The starting design is a 77-residue minibinder against mouse LSm7, a U6 snRNA-associated Sm-like protein.

Target: ADKEKKKKESILDLSKYIDKTIRVKFQGGREASGILKGFDPLLNLVLDGTMEYMRDPDDQYKLTEDTRQLGLVVCRGTSVVLICPQDGMEAIPNPFVQQQDT

Starting binder: SEVMRLIDELVELIELAMSDRRGRRYYLRRIRRVVRRLRRLADEVEVEDRRDPYGTLVIIIRIRHRGRLMIAFGRLQ

Predicted complex (target, then binder):
């Protein structure tokens, strides 16, 4: 009877990316990278150490060398169109750090 | 790379679908074609619809390719 009500969770669970760098593309073509510090069910994001990338006016698929530091920012979830974790899904191949539990 | 080009096209179409209600059906059709191409080229593509807490339909497209995850979102108000 409450199955239609259990959909109060976030659109996307980003918990595994907390404290990791993510790259975010927004409506209008703006693009930034930062360390994900938090998110809410609407995908409002808190990013720290955030850099914004400017795009080449002659080639919309190329970023320019221009960036600007934005520091700690809150990104409106309604503006977010693409999220790319910078580490990807695959872990670094370093078996010596975590080769075995006792 | 062709996967990255398709993702750029996907994002552009999503922005158009979100902002231009009159063309929304056309842009969604184009998105489905781009997703079909991505399914052939990327390692994994998942598409789902969800409702946000205000009831807005959100299309979520997850693309995995060469160890990277890219997640696109379209809010259709």
């Amino acid at each position: 009877a409450d199955k239609e009500k259990k959909k109060k969770e976030s659109i996307l669970d980003l918990s595994k990316y907390i404290d990791k760098t993510i790259r975010v593309k927004f409506q209008g073509g703006r693009e930034a990278s930062g360390i994900l510090k938090g998110f809410d069910p609407l995908l409002n994001l808190v990013l720290d150490g955030t850099m914004e990338y400017m795009r080449d006016p002659d080639d919309q698929y190329k970023l320019t060398e221009d960036t600007r530091q934005l520091g700690l920012v809150v990104c409106r979830g309604t503006s977010v169109v693409l999220i790319c974790p910078q580490d990807g899904m695959e872990a670094i191949p370093n078996p010596f750090v975590q080769q075995q539990d006792t | 790379s062709e996967v990255m080009r398709l993702i750029d096209e996907l994002v552009e179409l999503i922005e158009l679908a979100m902002s231009d209600r009159r063309g929304r059906r056309y842009y969604l059709r184009r998105i489905r074609r781009v997703v079909r191409r991505l399914r052939r080229l990327a390692d994994e593509v998942e598409v789902e619809d969800r409702r946000d807490p205000y009831g807005t339909l959100v299309i979520i497209i997850r693309i995995r390719h060469r160890g990277r995850l890219m997640i696109a979102f379209g809010r259709l108000q």

Every structure and outcome here is computed, not measured. The binder's third strand pairs with a target strand, its Ile71 and Phe73 making backbone hydrogen bonds to target Ile83 and Val81. Its first helix covers target Gln27, Val81 and Leu82, while its other strands meet target Ile11 and Leu42. Each step mutates the parent, the best design so far.

## Step 1: Met70Ala, Ile71Tyr

On the third strand, Met70 touches target Cys84 and Ile71 touches target Leu12. Introducing these mutations raises predicted affinity, and both are kept. Ala70 only grazes the target, but Tyr71 preserves the strand pairing, lies against target Leu12, Tyr17 and Pro85, and hydrogen-bonds to Tyr17. A hydroxyl-bearing ring plausibly suits this partly polar patch, though neither mutation is tested alone.

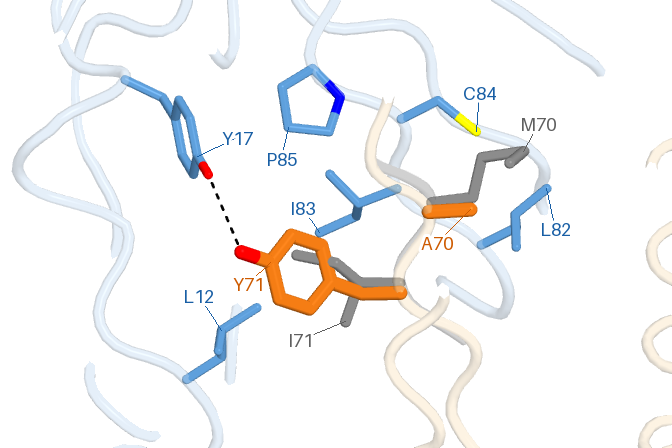
Ile71Tyr and Met70Ala near target Leu12, Tyr17 and Cys84, with old side chains gray, new ones orange and target residues blue. The close-ups each come from a single predicted structure, whose polar contacts are dashed; the text follows the consensus of the predictions, so the two can differ.

## Step 2: Asp52Trp, Val58Leu

First-strand Asp52 contacts target Ile11 and Leu42; second-strand Val58 also meets Ile11. The predicted effect on binding is positive, making this the parent. Trp52 covers target Leu42 and Leu43, and Leu58 brushes the latter. Binder Glu46 and Glu48 gain target Ile11 and Ser10, respectively, so the benefit may come from the sheet settling differently.

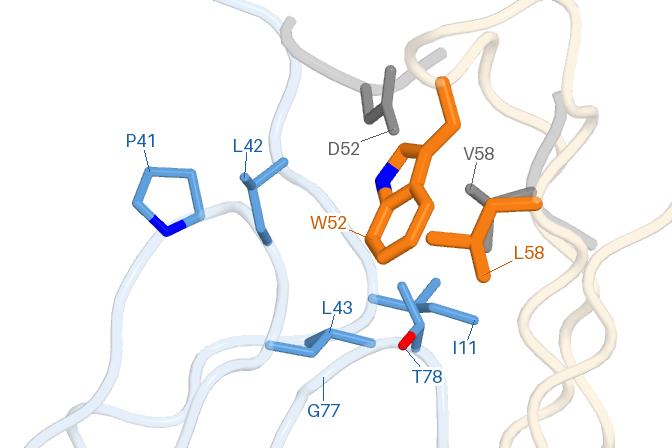
Asp52Trp and Val58Leu near target Ile11, Leu42 and Leu43.

## Step 3: Ile7Met, Glu15Arg, Gly67Lys

In the first helix, Ile7 touches target Leu82 and Glu15 target Gln27; loop residue Gly67 shares a backbone hydrogen bond with target Glu90. Swapping these is expected to leave a far weaker binder. No reliable complex emerges, so contacts cannot identify the cause.

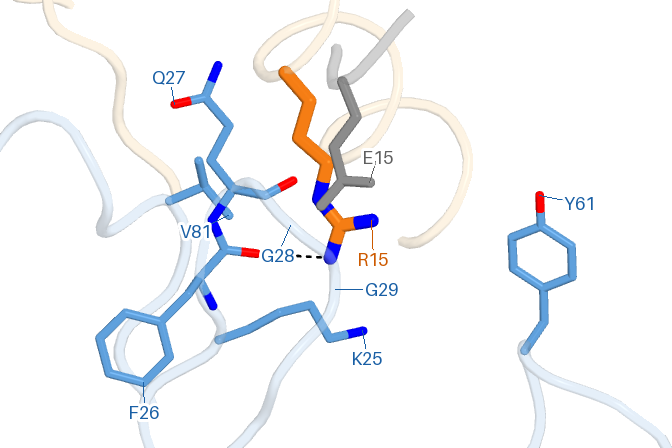
Glu15Arg near target Lys25, Gln27 and Tyr61.

## Step 4: Tyr26Arg, Arg68Pro

Second-helix Tyr26 has no lasting target contact, while third-strand Arg68 touches target Met89. This variant is modelled as binding far more loosely. Pro68 meets target Asn94, and binder Leu69 loses target Pro85. Proline lacks a backbone NH and may distort the strand, though Arg26 could also disturb the fold.

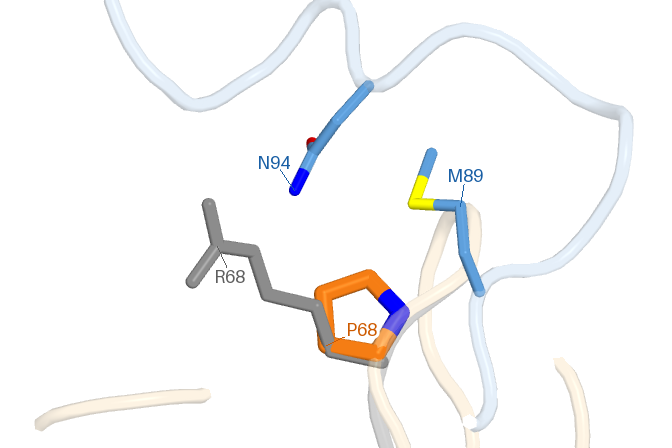
Arg68Pro near target Met89 and Asn94.

## Step 5: Ile14Met, Glu15Met

Helix residue Ile14 makes no consistent contact; Glu15 rests against target Gln27. The prediction is looser binding than the parent. Met14 stays unengaged and Met15 shifts to target Val81, which does not clearly explain the loss.

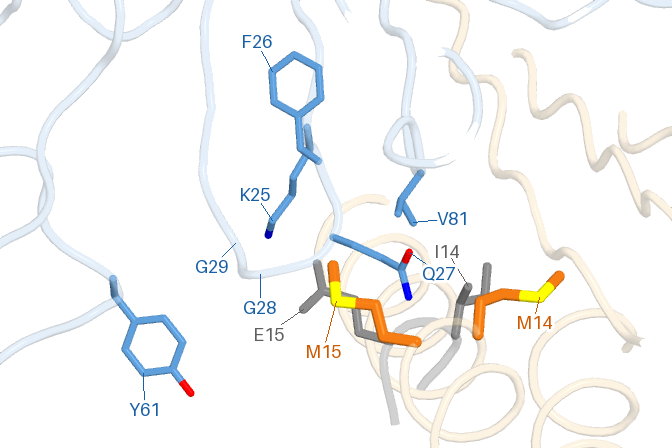
Glu15Met and Ile14Met near target Gln27 and Val81.

## Step 6: Glu48Phe, Tyr71Glu

First-strand Glu48 hydrogen-bonds to target Ser10 and the Ile11 backbone; Tyr71 occupies the patch around target Tyr17. Introducing the pair sharply lowers predicted affinity, leaving no dependable placement. Phenylalanine cannot supply those hydrogen bonds, and glutamate brings charge to a largely nonpolar patch, so either could be responsible.

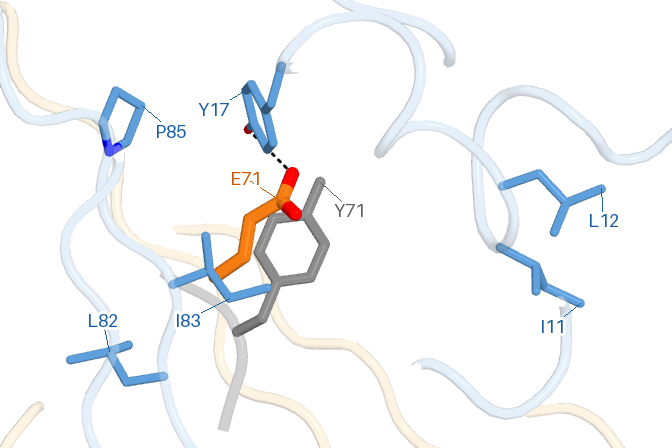
Tyr71Glu near target Leu12, Tyr17 and Pro85.

## Step 7: Ile14Met, Glu15Met, Trp52Asp

The helix mutations of step 5 return, with a reversion of Trp52, which covers target Leu42 and Leu43. The computed effect is about neutral, and the parent stays. Met15 touches target Gln27 and Val81, while Met14 and Asp52 hold no contact. Since this fares better than step 5, the tryptophan seems dispensable here.

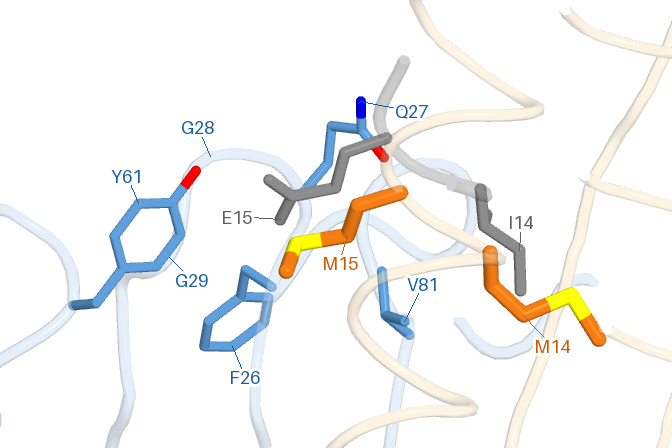
Glu15Met and Ile14Met near target Gln27, Tyr61 and Val81.

## Step 8: Glu48Phe, Ile60Tyr

Glu48 bonds to the target's Ser10 loop, where second-strand Ile60 touches target Ile11 and Leu12. The swaps are predicted to leave a much weaker binder, with no trustworthy docking. Lost hydrogen bonds or crowding by the new rings could explain it.

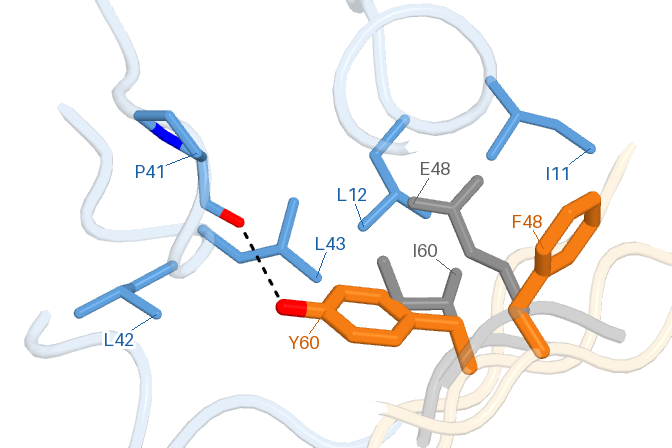
Ile60Tyr and Glu48Phe near target Ile11, Leu12 and Leu42, with the old binder overlaid on the new placement.

## Step 9: Glu15Met, Trp52Asp, Arg66Gly

Glu15 touches target Gln27, Trp52 covers target Leu42 and Leu43, and loop residue Arg66 has no regular partner. Modelled binding is much like the parent's, so nothing is kept. Met15 reaches target Gln27, Tyr61 and Val81, and the Gly66 backbone bonds to target Gln99. Asp52 only skims target Leu42. New contacts evidently need not mean a net gain.

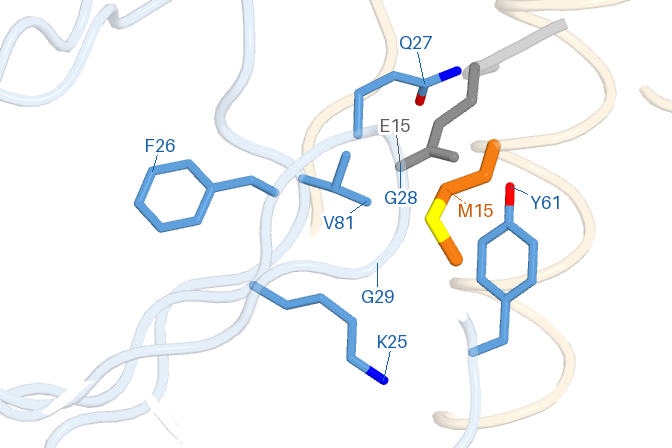
Glu15Met near target Gln27, Tyr61 and Val81.

## Step 10: Val47Met, Arg50Asn, Gly67Asn

On the first strand, Val47 grazes target Ile11 and Arg50 hydrogen-bonds to target Ser10; Gly67 pairs with target Glu90. The prediction flags this as far looser. Met47 still grazes, Asn50 moves to target Lys7, and Asn67 touches Glu90 without the backbone bond. Binder Glu48 also loses its Ser10 bond and nears target Glu9, suggesting a disrupted polar network and charge repulsion.

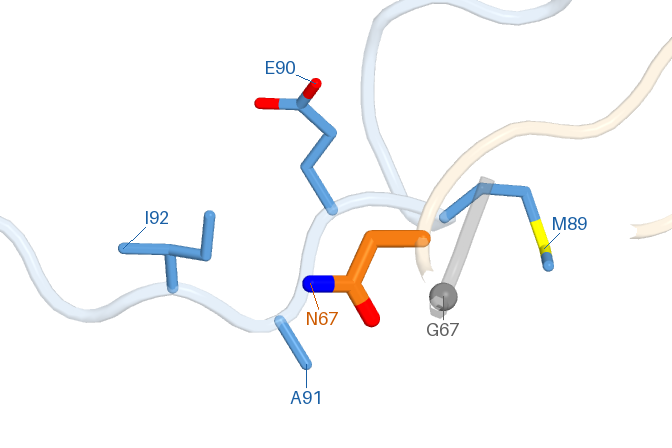
Gly67Asn near target Met89 and Glu90.

## Step 11: Met18Ser, Arg62Ile, Leu69Met

Helix residue Met18 touches target Gln27, second-strand Arg62 bonds to the target's Ile11 backbone, and Leu69 meets target Pro85 and Glu90. Introducing these mutations greatly lowers computed affinity. Ser18 scarcely reaches Gln27, and Met69 shifts to target Met89. Ile62 still touches Ile11, but its side chain cannot hydrogen-bond, a likely part of the cost.

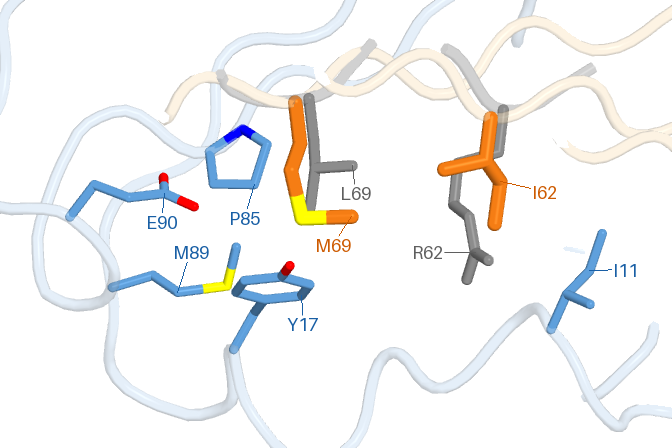
Leu69Met and Arg62Ile near target Ile11, Pro85 and Met89.

## Step 12: Arg68Tyr, Phe73Gln

Arg68 touches target Met89, while Phe73 nestles among target Leu12, Leu43 and Val80 through Ile83. The predicted effect is probably negative. Tyr68 finds target Cys84 and Ile92. Gln73 keeps the strand pairing and adds hydrogen bonds to the target backbone, but loses Leu12, Leu82 and Ile83. Those bonds may not repay the lost hydrophobic burial.

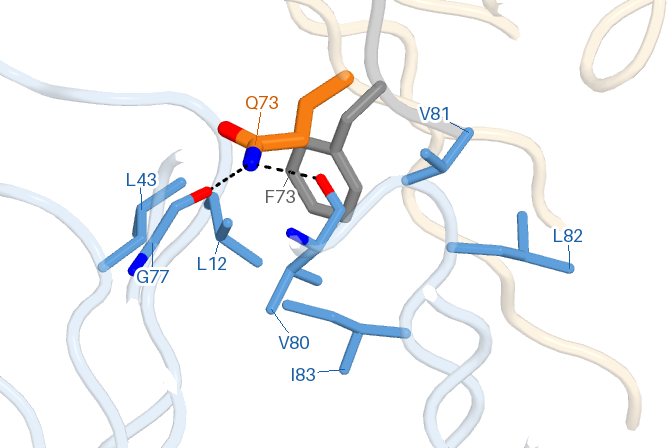
Phe73Gln near target Leu12, Leu43, Val80 and Ile83.

## Step 13: Leu58His, Arg62Met

Leu58 brushes target Leu43, and Arg62 bonds to the target's Ile11 backbone. Swapping both is expected to weaken binding greatly. His58 holds no contact, Met62 touches Ile11 without the bond, and binder Glu48 and Arg50 lose their bonds to target Ser10. As in step 11, nonpolar contact seems a poor substitute for arginine's hydrogen bond.

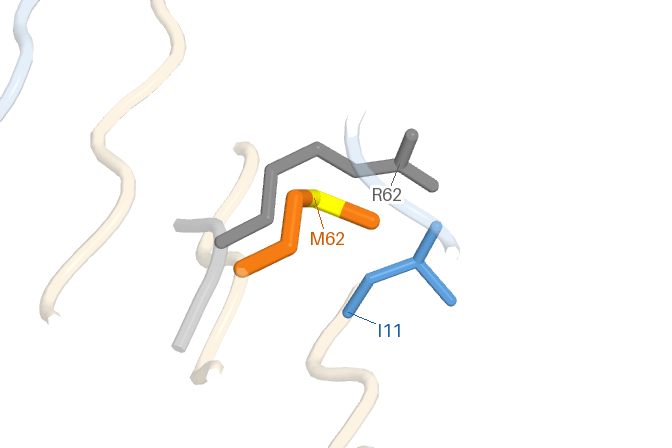
Arg62Met beside target Ile11.

## Step 14: Glu48Thr, Arg62Trp

Both original side chains hydrogen-bond to the target's Ile11 backbone. The variant is modelled as binding far more loosely, and its position is uncertain. Threonine may be too short, and tryptophan too bulky, to rebuild that network.

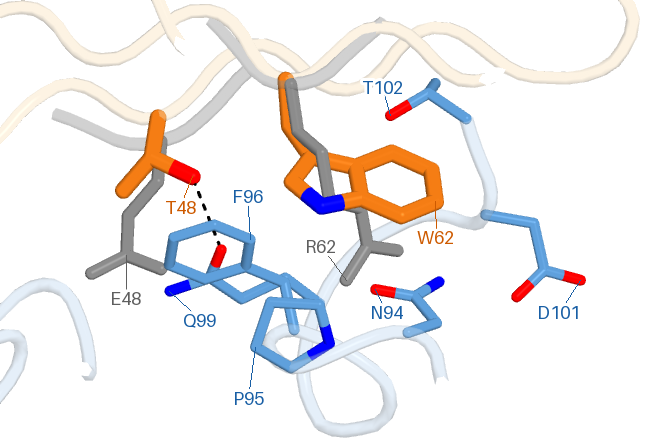
Arg62Trp and Glu48Thr with target Asn94, Pro95 and Phe96, the old binder overlaid on the new placement.

## Step 15: Val11Phe, Ala72Leu, Phe73Asp

Helix residue Val11 rests on target Val81 and Leu82, which Ala72 grazes; Phe73 fills the neighbouring hydrophobic patch. The prediction is far looser binding, with no credible arrangement. Larger side chains may crowd the paired strands, and burying aspartate is likely costly.

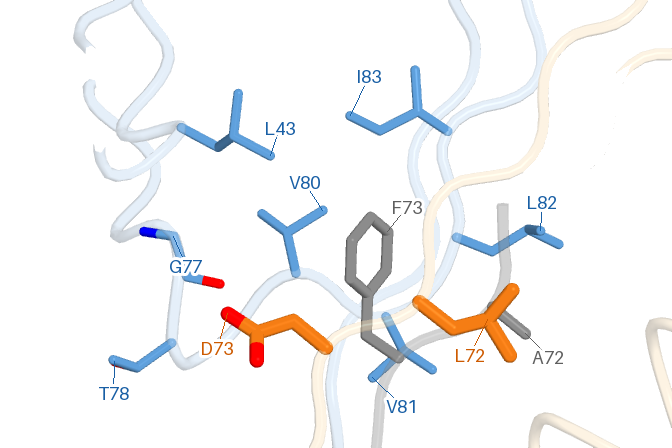
Phe73Asp and Ala72Leu near target Leu43, Val81 and Leu82.

## Step 16: Glu15Met, Arg66Gly, Gly74Ile

Glu15 touches target Gln27; neither Arg66 nor third-strand Gly74 has a persistent contact. Introducing these mutations raises predicted affinity, and all are kept. Met15 lies against target Gln27 and Tyr61, its backbone bonding to Gln27, and binder Ile14 gains target Val81. Gly66 and Ile74 remain unengaged. Step 9 shares Met15 and Gly66 without improving, so Ile74, the retained Trp52 or both probably matter. Isoleucine may help indirectly by stiffening the strand.

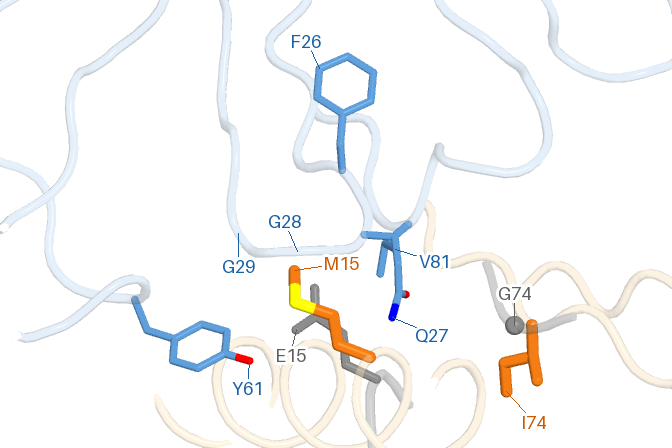
Glu15Met and Gly74Ile near target Gln27, Tyr61 and Val81.

## What the target wants

The best design combines steps 1, 2 and 16 and is predicted to bind far better than the start.

Final binder: SEVMRLIDELVELIMLAMSDRRGRRYYLRRIRRVVRRLRRLADEVEVEDRRWPYGTLLIIIRIRHGGRLAYAFIRLQ

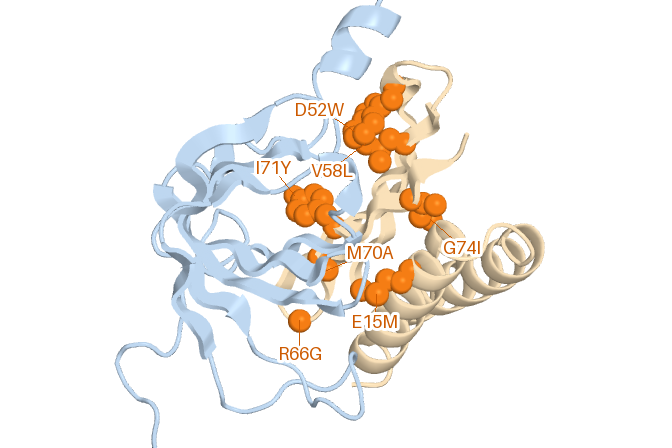
The final complex, with the target pale blue, the binder pale orange and side chains changed from the start as orange spheres.

The predictions favor a binder strand paired with target Val81 and Ile83, carrying aromatic side chains: Tyr71 toward target Tyr17, and Phe73 toward target Leu12 and Leu43. At the target's Ser10 to Leu12 loop, they favor long hydrogen-bonding side chains, binder Glu48, Arg50 and Arg62, beside a compact, nonpolar Ile60. On the helix, they favor hydrophobic Ile7, Val11 and Ile14 over the target strand. Binder Met15 and Trp52 fit, but their value depends on context.

Designs fare worse when they lose the hydrogen bonds at binder positions 48, 50 or 62, replace the aromatics with acids, put proline in the third strand or replace Gly67. Because these mutations come in combinations, each warning is an inference, best supported at positions 48 and 62.